# Nanobody design against a STAS-like domain-containing protein

The target is a STAS-like domain-containing protein from Gammaproteobacteria: MMQTIYVKDFSQYPGPRYIKDGKASGEEFRDTILIPAIRKDPSLILNLDGTEGYGSSFLEETFGGAIRKGIEAEVILNIVNNLVSEDDPDIIYEIKNYVEKEIGIQMSKGQ

The starting nanobody, numbered sequentially along its chain: QVQLVESGGGLVQAGGSLRLSCAASGRTVSDYTMGWFRQAQGKEREFVATISQVVGLTYYTNSVKGRFTISRDDATNTVYLQMNSLKPEDTAIYYCAAATKLILTSTPKASEFDYWGQGTQVTVSS

Modelled complex:
């Protein structure tokens, strides 16, 4: 059974990077919504539609941050490859770039 | 939608070199995971090399590591496969492919690639 999580249900205004920076941060979404949901169903669908846009810091901390928190890269790759963003498809490209960059960093550390 | 056209194939002696080109049009190659696959007569299409969208992370099948190099030139919207130390077993039709998915593995499946070129023949004589 595939579960869909709507970021709009967390916030209409996902913007800052860390909890200390303000409400609806990428750190908060990652730690309280995304990672717990991955543990329940790693094949979940994330739907990005219906917000008032996205902060780049939110996106990077959510997705790149999940890898830094120890979520397997393969799981995050599957999630980003199945993202729904009909409102703004370009943010899928932005998210994929953050994930690729973080994976590249992790690979260089394993050298 | 991206269109892909391979060139640079031909007949070469074992130990020789060839450079394959994949000219893309319609979209930029940096929007895709770009790859090369090959198909020898009577065999299934097999993975050769990929290059990732942003960082340019490269992956190769084991039999070509150290001999083949995939690269990308965003200014000319072209992907290359430099093939050195060619062996008769490298004889195949080589296909350029593009995937909208971010694929970061040395074992990608051909089914994960959405767009394909027509192929270019490489024949390595002994």
């Amino acid at each position: 059974m595939m579960q869909t999580i709507y970021v709009k249900d967390f916030s209409q205004y996902p913007g800052p990077r860390y909890i200390k920076d303000g409400k609806a941060s990428g750190e908060e979404f990652r730690d309280t919504i995304l990672i717990p949901a991955i543990r329940k169903d790693p094949s979940l669908i994330l739907n990005l539609d219906g917000t008032e846009g996205y902060g780049s810091s939110f996106l990077e901390e959510t997705f790149g941050g999940a890898i830094r928190k120890g979520i397997e890269a393969e799981v995050i790759l599957n999630i980003v490859n199945n993202l729904v963003s009909e409102d703004d498809p370009d943010i899928i490209y932005e998210i994929k770039n953050y994930v690729e960059k973080e994976i590249g960093i992790q690979m260089s550390k394993g050298q | 939608q991206v269109q892909l056209v391979e060139s640079g194939g031909g007949l070469v002696q074992a130990g020789g070199s060839l450079r394959l080109s994949c000219a893309a049009s319609g979209r930029t190659v940096s929007d895709y995971t770009m790859g090369w696959f090959r198909q020898a007569q009577g065999k299934e299409r097999e993975f050769v090399a990929t290059i990732s969208q942003v960082v340019g992370l490269t992956y190769y099948t084991n039999s070509v590591k150290g001999r083949f190099t995939i690269s990308r030139d965003d200014a000319t919207n072209t992907v290359y496969l430099q093939m050195n130390s060619l062996k008769p077993e490298d004889t195949a039709i080589y296909y350029c492919a593009a995937a909208t998915k971010l694929i970061l593995t040395s074992t990608p499946k051909a089914s994960e690639f959405d767009y394909w070129g027509q192929g270019t023949q490489v024949t390595v004589s002994s």

All structures and binding changes here are computed predictions, with nothing measured in the lab.

## CDR2 and neighbouring loops

Problem 1. Binder D31 (CDR1) grazes target Y93. In CDR2, V55 rests against target E100 and K101, its backbone hydrogen-bonding to E100, while L57 brushes E100, G104 and M107. What do D31S, V55P and L57I together do to predicted affinity?

Solution. They lower it sharply, so the starting design remains the reference, the best so far. The variant cannot be placed reliably on the target. Proline lacks the backbone NH that probably bonds to E100, making V55P a suspect, though this round cannot separate the substitutions.

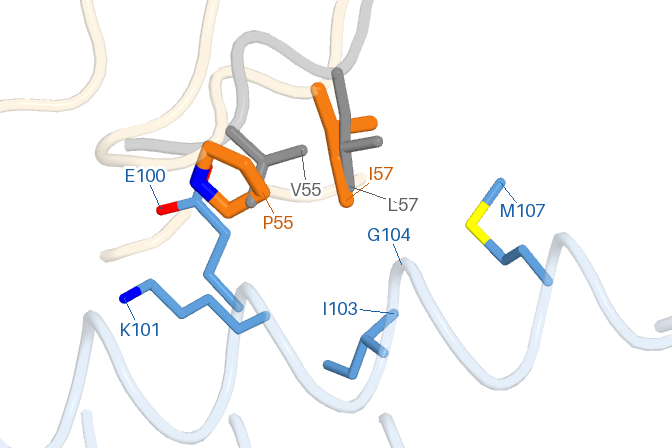
V55P and L57I beside target E100, K101, G104 and M107, with old side chains gray, new ones orange and target residues blue. Here and below, any dashes link polar atoms that lie close in one sampled model; the discussion ignores those that don't recur across predictions.

Problem 2. Binder Y59, in CDR2, lightly touches target M107. Does Y59N push predicted affinity up or down?

Solution. Down, and the reference stays. No dependable bound arrangement emerges. A short, polar asparagine is probably a poor substitute for a broad ring beside a greasy methionine.

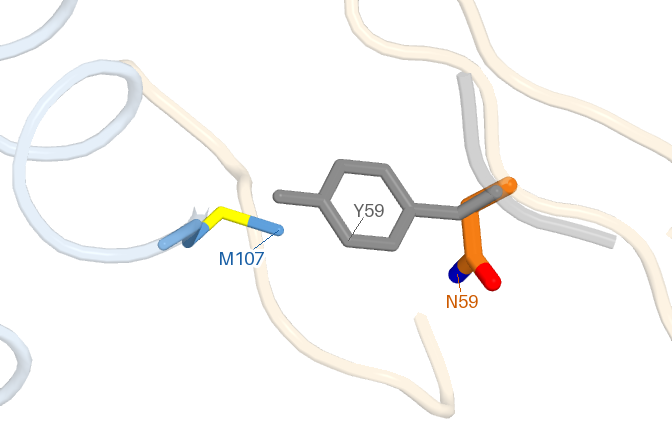
Y59N beside target M107.

Problem 3. Binder Q53, in CDR2, hydrogen-bonds to target E100 through its backbone. Would the Q53I variant be preferred over the reference?

Solution. No, the reference is predicted to bind better. I53 only skims target Y93 and E100, and its backbone bond disappears while binder G56 gains one to E100. The branched side chain may shift this version of the loop unfavorably.

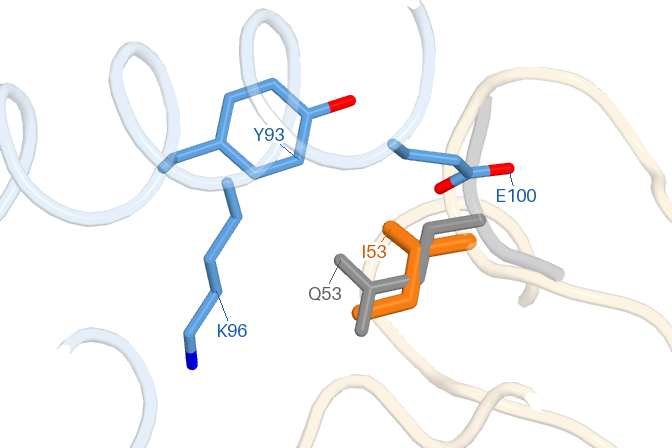
Q53I with target Y93, K96 and E100.

Problem 4. Binder T105, in CDR3, has no lasting contact with the target. What does T105S do to computed affinity?

Solution. Nothing meaningful, so T105 is kept. Serine makes no lasting contact either, and removing a methyl group here presumably leaves the interface undisturbed.

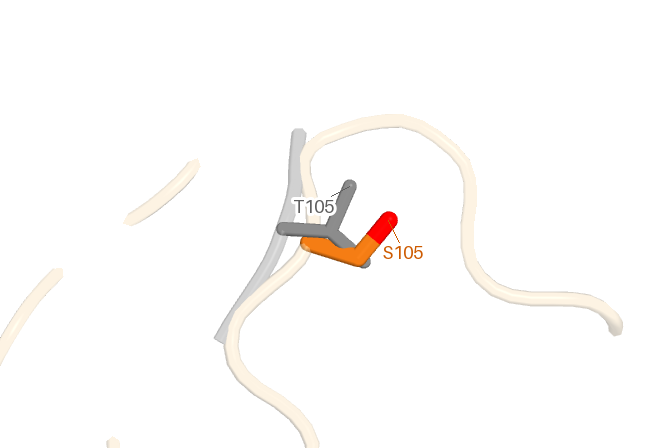
T105S, with no target residue close enough to draw.

## CDR2 along the target helix

Problem 5. Binder L57 sits at the fringe of target E100, G104 and M107. Does L57I alone move predicted affinity up or down?

Solution. Up, and this variant becomes the reference. I57 settles against M107. Branching nearer the backbone seems to turn several glancing touches into one useful hydrophobic contact. Round 1 included this substitution, showing how a group can hide a helpful member.

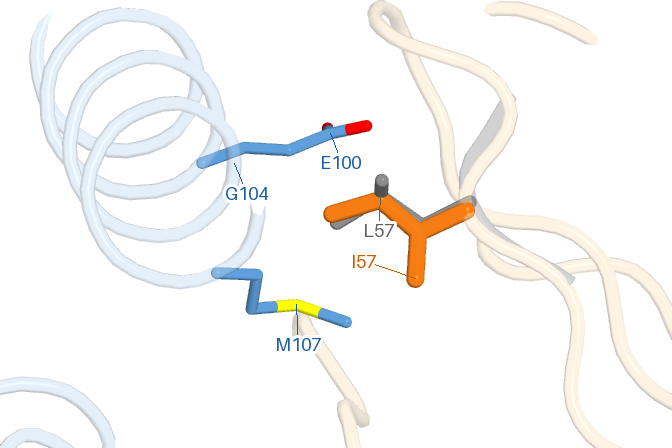
L57I with target E100, G104 and M107.

Problem 6. Binder V54 lies against target N97 and makes a backbone hydrogen bond to E100. Would V54F be preferred for engaging the target?

Solution. Yes, it is predicted to bind better and is carried forward. F54 keeps the bond and spreads across target Y93, K96, N97 and E100. Elsewhere, binder L104 gains contact with E100, while D31 loses some with Y93. The ring likely covers surface that valine cannot reach, including the hydrocarbon stems of charged side chains.

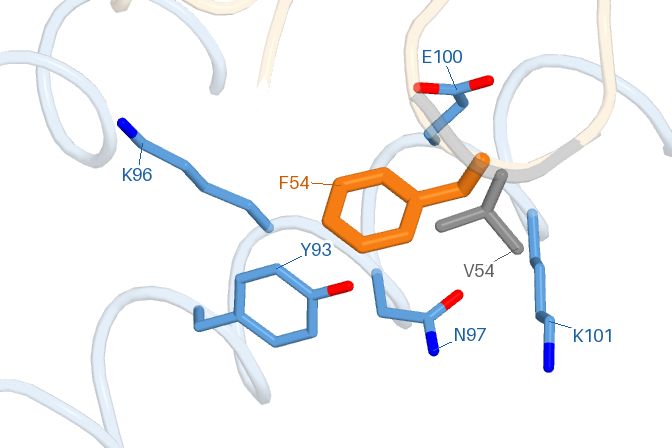
V54F among target Y93, K96, N97 and E100.

Problem 7. Binder Y59 still just reaches target M107. What does Y59Q do to modelled affinity?

Solution. It lowers it, and tyrosine stays. Q59 brushes M107 too, so the contacts do not explain the drop. As with asparagine, a polar amide may suit this spot less than a ring.

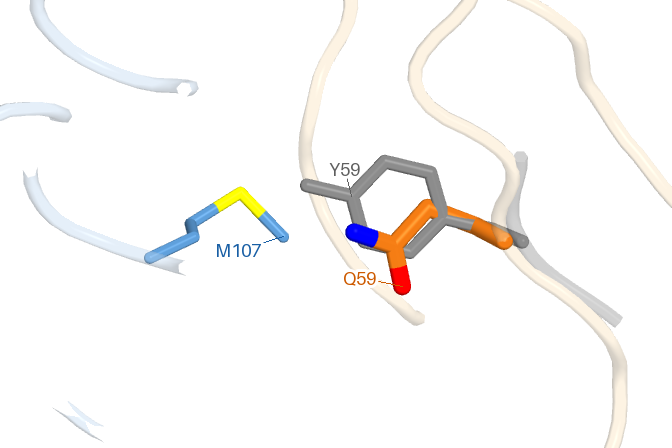
Y59Q beside target M107.

Problem 8. Binder F54 covers target Y93, K96, N97 and E100. Does adding a hydroxyl through F54Y push predicted affinity up or down?

Solution. Far down, so F54 stays. Y54 retains the backbone bond and the other neighbours but loses Y93. The hydroxyl may crowd the site or be costly to take out of water.

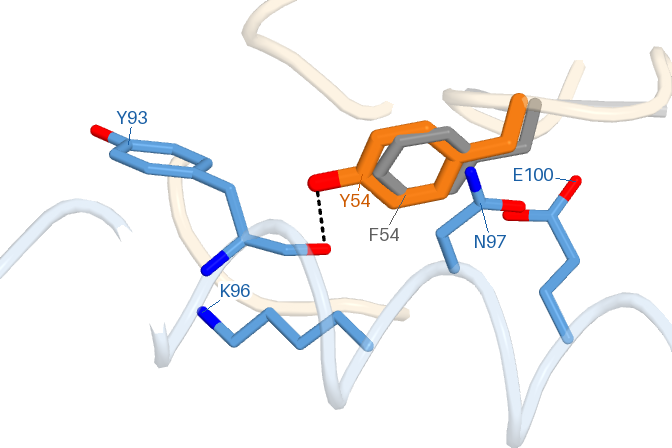
F54Y among target Y93, K96, N97 and E100.

## The CDR2 and CDR3 footprint

Problem 9. Binder F54 spans target Y93, K96, N97 and E100, and I57 meets M107. L102, in CDR3, nestles against target L77, K96 and E100, with a backbone hydrogen bond to N81. Would a variant combining F54E, I57V and L102E be preferred?

Solution. No, the reference is predicted to bind far better. The variant finds no convincing position on the target. Two new negative charges near target E100 could repel it while replacing hydrophobic contacts, but no single substitution can be blamed.

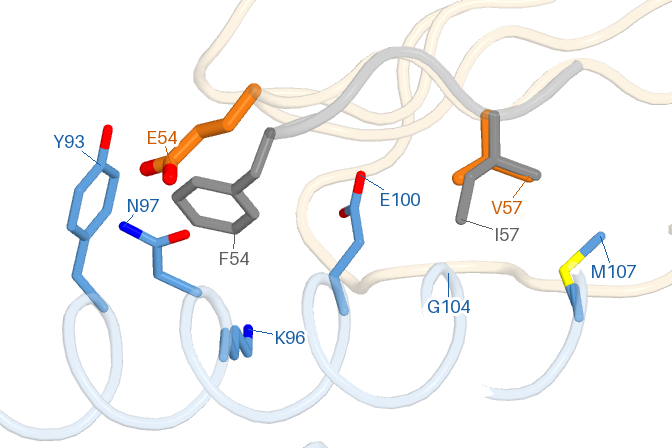
F54E and I57V laid onto the reference's pose, near target Y93, K96, N97, E100 and M107.

Problem 10. The ring of binder F54 lies across target Y93, K96, N97 and E100. What does F54M do to predicted affinity?

Solution. It lowers it greatly, and the reference stands. M54 rests only against N97, though its backbone bond to E100 survives and binder G56 adds another. Hydrophobicity alone seems insufficient, since a flexible chain does not reproduce the flat ring's coverage.

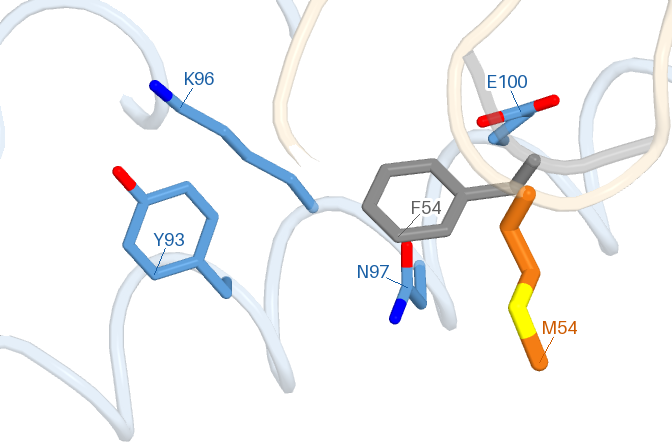
F54M with target Y93, K96, N97 and E100.

Problem 11. Binder G56, in CDR2, makes only faint contact with target E100. Does G56Y send computed affinity up or down?

Solution. Neither direction, it seems, and glycine is retained. Y56 is equally marginal against E100, so its added bulk probably points toward solvent.

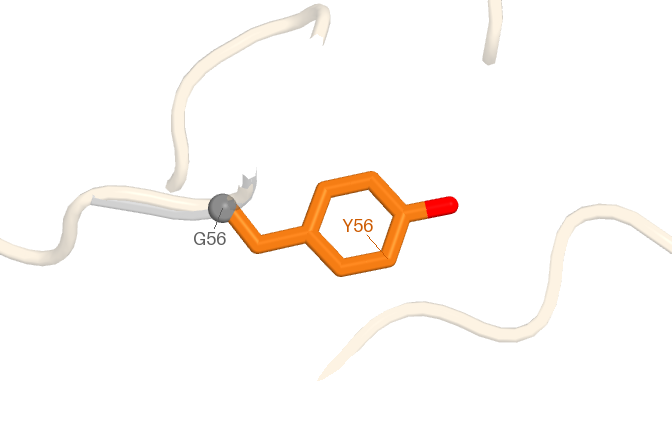
G56Y, with no target residue near enough to show.

Problem 12. Binder Y59 grazes target M107. Would Y59H be preferred over the reference?

Solution. No, the reference has the better predicted binding. H59 holds no consistent target contact. Histidine is aromatic, but its smaller, more polar ring is apparently a weaker partner for methionine.

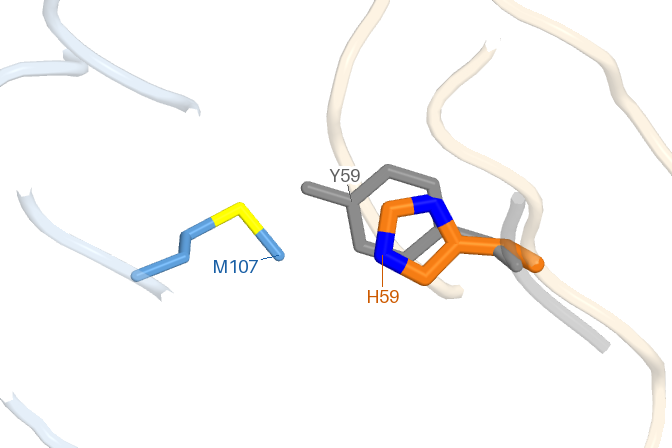
Y59H near target M107.

Problem 13. Binder D31 skims target Y93, Q53 bonds to E100 through its backbone, and Y59 brushes M107. What do D31S, Q53I and Y59F together do to predicted affinity?

Solution. They raise it, and all three enter the reference. S31 still skims Y93, I53 keeps the backbone bond, and F59 presses against M107. Binder S30 also gains a backbone hydrogen bond to target Y93, and L102 reaches target V99.

A less polar ring plausibly suits methionine, but the credit belongs to the group. Q53I alone lost its bond and fared worse in round 3, so its effect may depend on its neighbours, or the other substitutions may outweigh it.

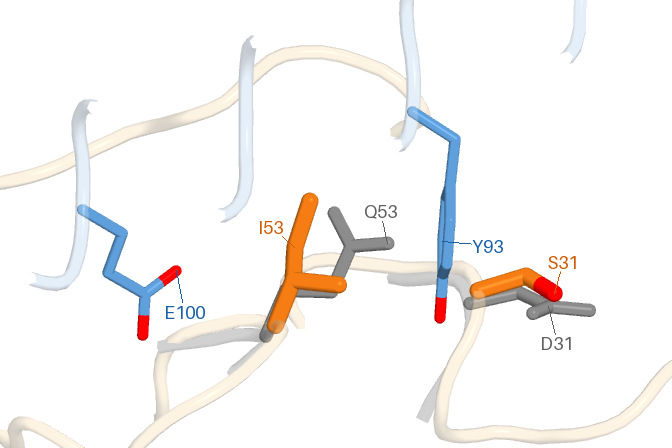
Q53I and D31S with target Y93 and E100.

Problem 14. Binder L102 now fits against target L77, K96, V99 and E100, its backbone bonded to N81. Does L102F push modelled affinity up or down?

Solution. Steeply down, so leucine stays. F102 keeps those contacts and adds target V80, while binder I57 reaches target G104. However, binder T100 loses its backbone hydrogen bond to target K96. The larger ring may wedge CDR3 out of position, a cost the extra contacts do not repay.

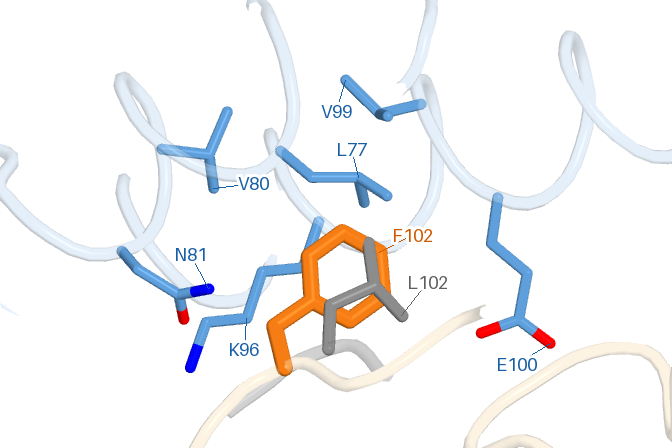
L102F among target L77, V80, N81, K96, V99 and E100.

Problem 15. Binder S52 touches and hydrogen-bonds to target E100, as does the backbone of I53. L102 sits among target L77, K96, V99 and E100. Would S52Y, I53R and L102S together give a preferred variant?

Solution. No, predicted binding is far worse, and the reference holds. The complex has no trustworthy arrangement. Tyrosine may crowd E100, arginine may repel target K96, and serine may leave leucine's space empty, but these effects cannot be disentangled.

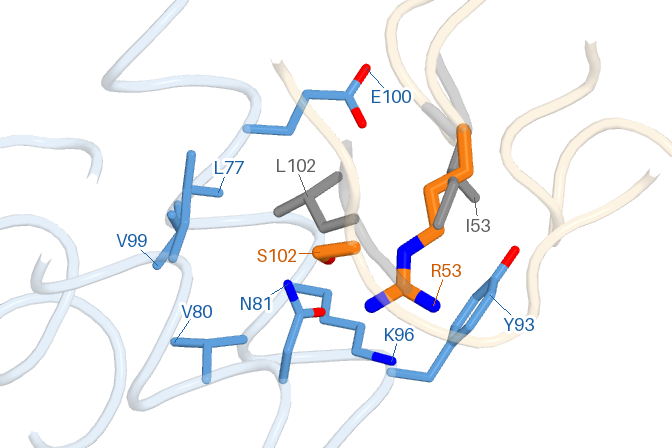
L102S and I53R laid onto the reference's pose, near target L77, Y93, K96, V99 and E100.

Problem 16. Binder F54 contacts target Y93, K96, N97 and E100. What does F54D do to predicted affinity?

Solution. It lowers it drastically and is not kept. D54 hydrogen-bonds to N97 and retains the backbone bond to E100, while binder I53 leans onto Y93, K96 and E100. Yet binder S30 loses its bond to Y93, L102 loses V99, and L104 loses E100. A small acid beside E100 probably cannot replace the ring, even with a new hydrogen bond.

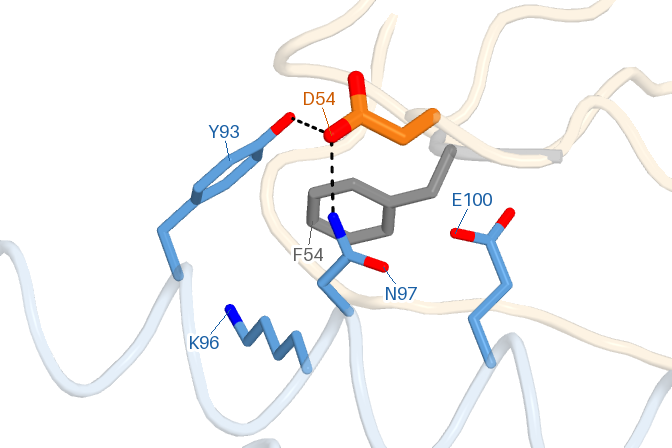
F54D with target Y93, K96, N97 and E100.

## The whole interface

The best design comes from round 13 and carries D31S, Q53I, V54F, L57I and Y59F. It is predicted to bind far better than the start, with a confidently modelled interface.

Its sequence is: QVQLVESGGGLVQAGGSLRLSCAASGRTVSSYTMGWFRQAQGKEREFVATISIFVGITFYTNSVKGRFTISRDDATNTVYLQMNSLKPEDTAIYYCAAATKLILTSTPKASEFDYWGQGTQVTVSS

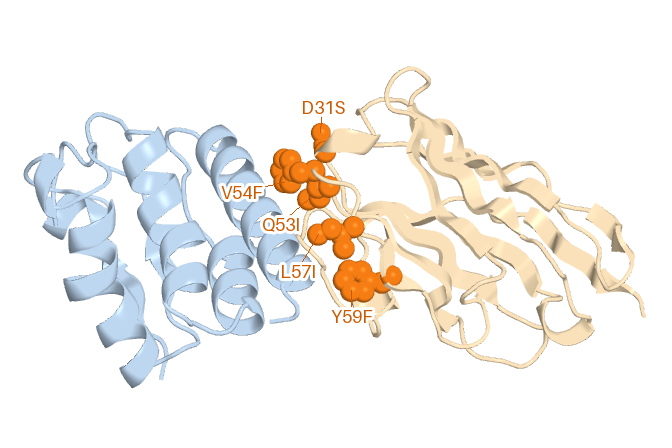
The final complex, with the target pale blue, the binder pale orange and side chains that differ from the start as orange spheres.

The predictions favor a binder that surrounds E100 on the target's helical face, using a small hydrogen-bonding serine at binder position 52 and the backbone of positions 53 to 55. They favor phenylalanine at 54, over target Y93, K96 and N97, and hydrophobic I57 and F59 beside target M107, although F59 is tested only in combination.

In CDR3, they favor a leucine-sized side chain at 102, against target L77 and V99, with L104 alongside on target I103. Backbone bonds from binder S30, T100 and L102 to target Y93, K96 and N81, respectively, complete the modelled grip.

The predictions argue against tyrosine, methionine or aspartate at binder position 54, smaller polar residues at 59, and phenylalanine at 102. Proline at 55 and glutamate at 54 or 102 are suspect, though seen only in groups. The substitutions tried at 56 and 105 offer no predicted gain.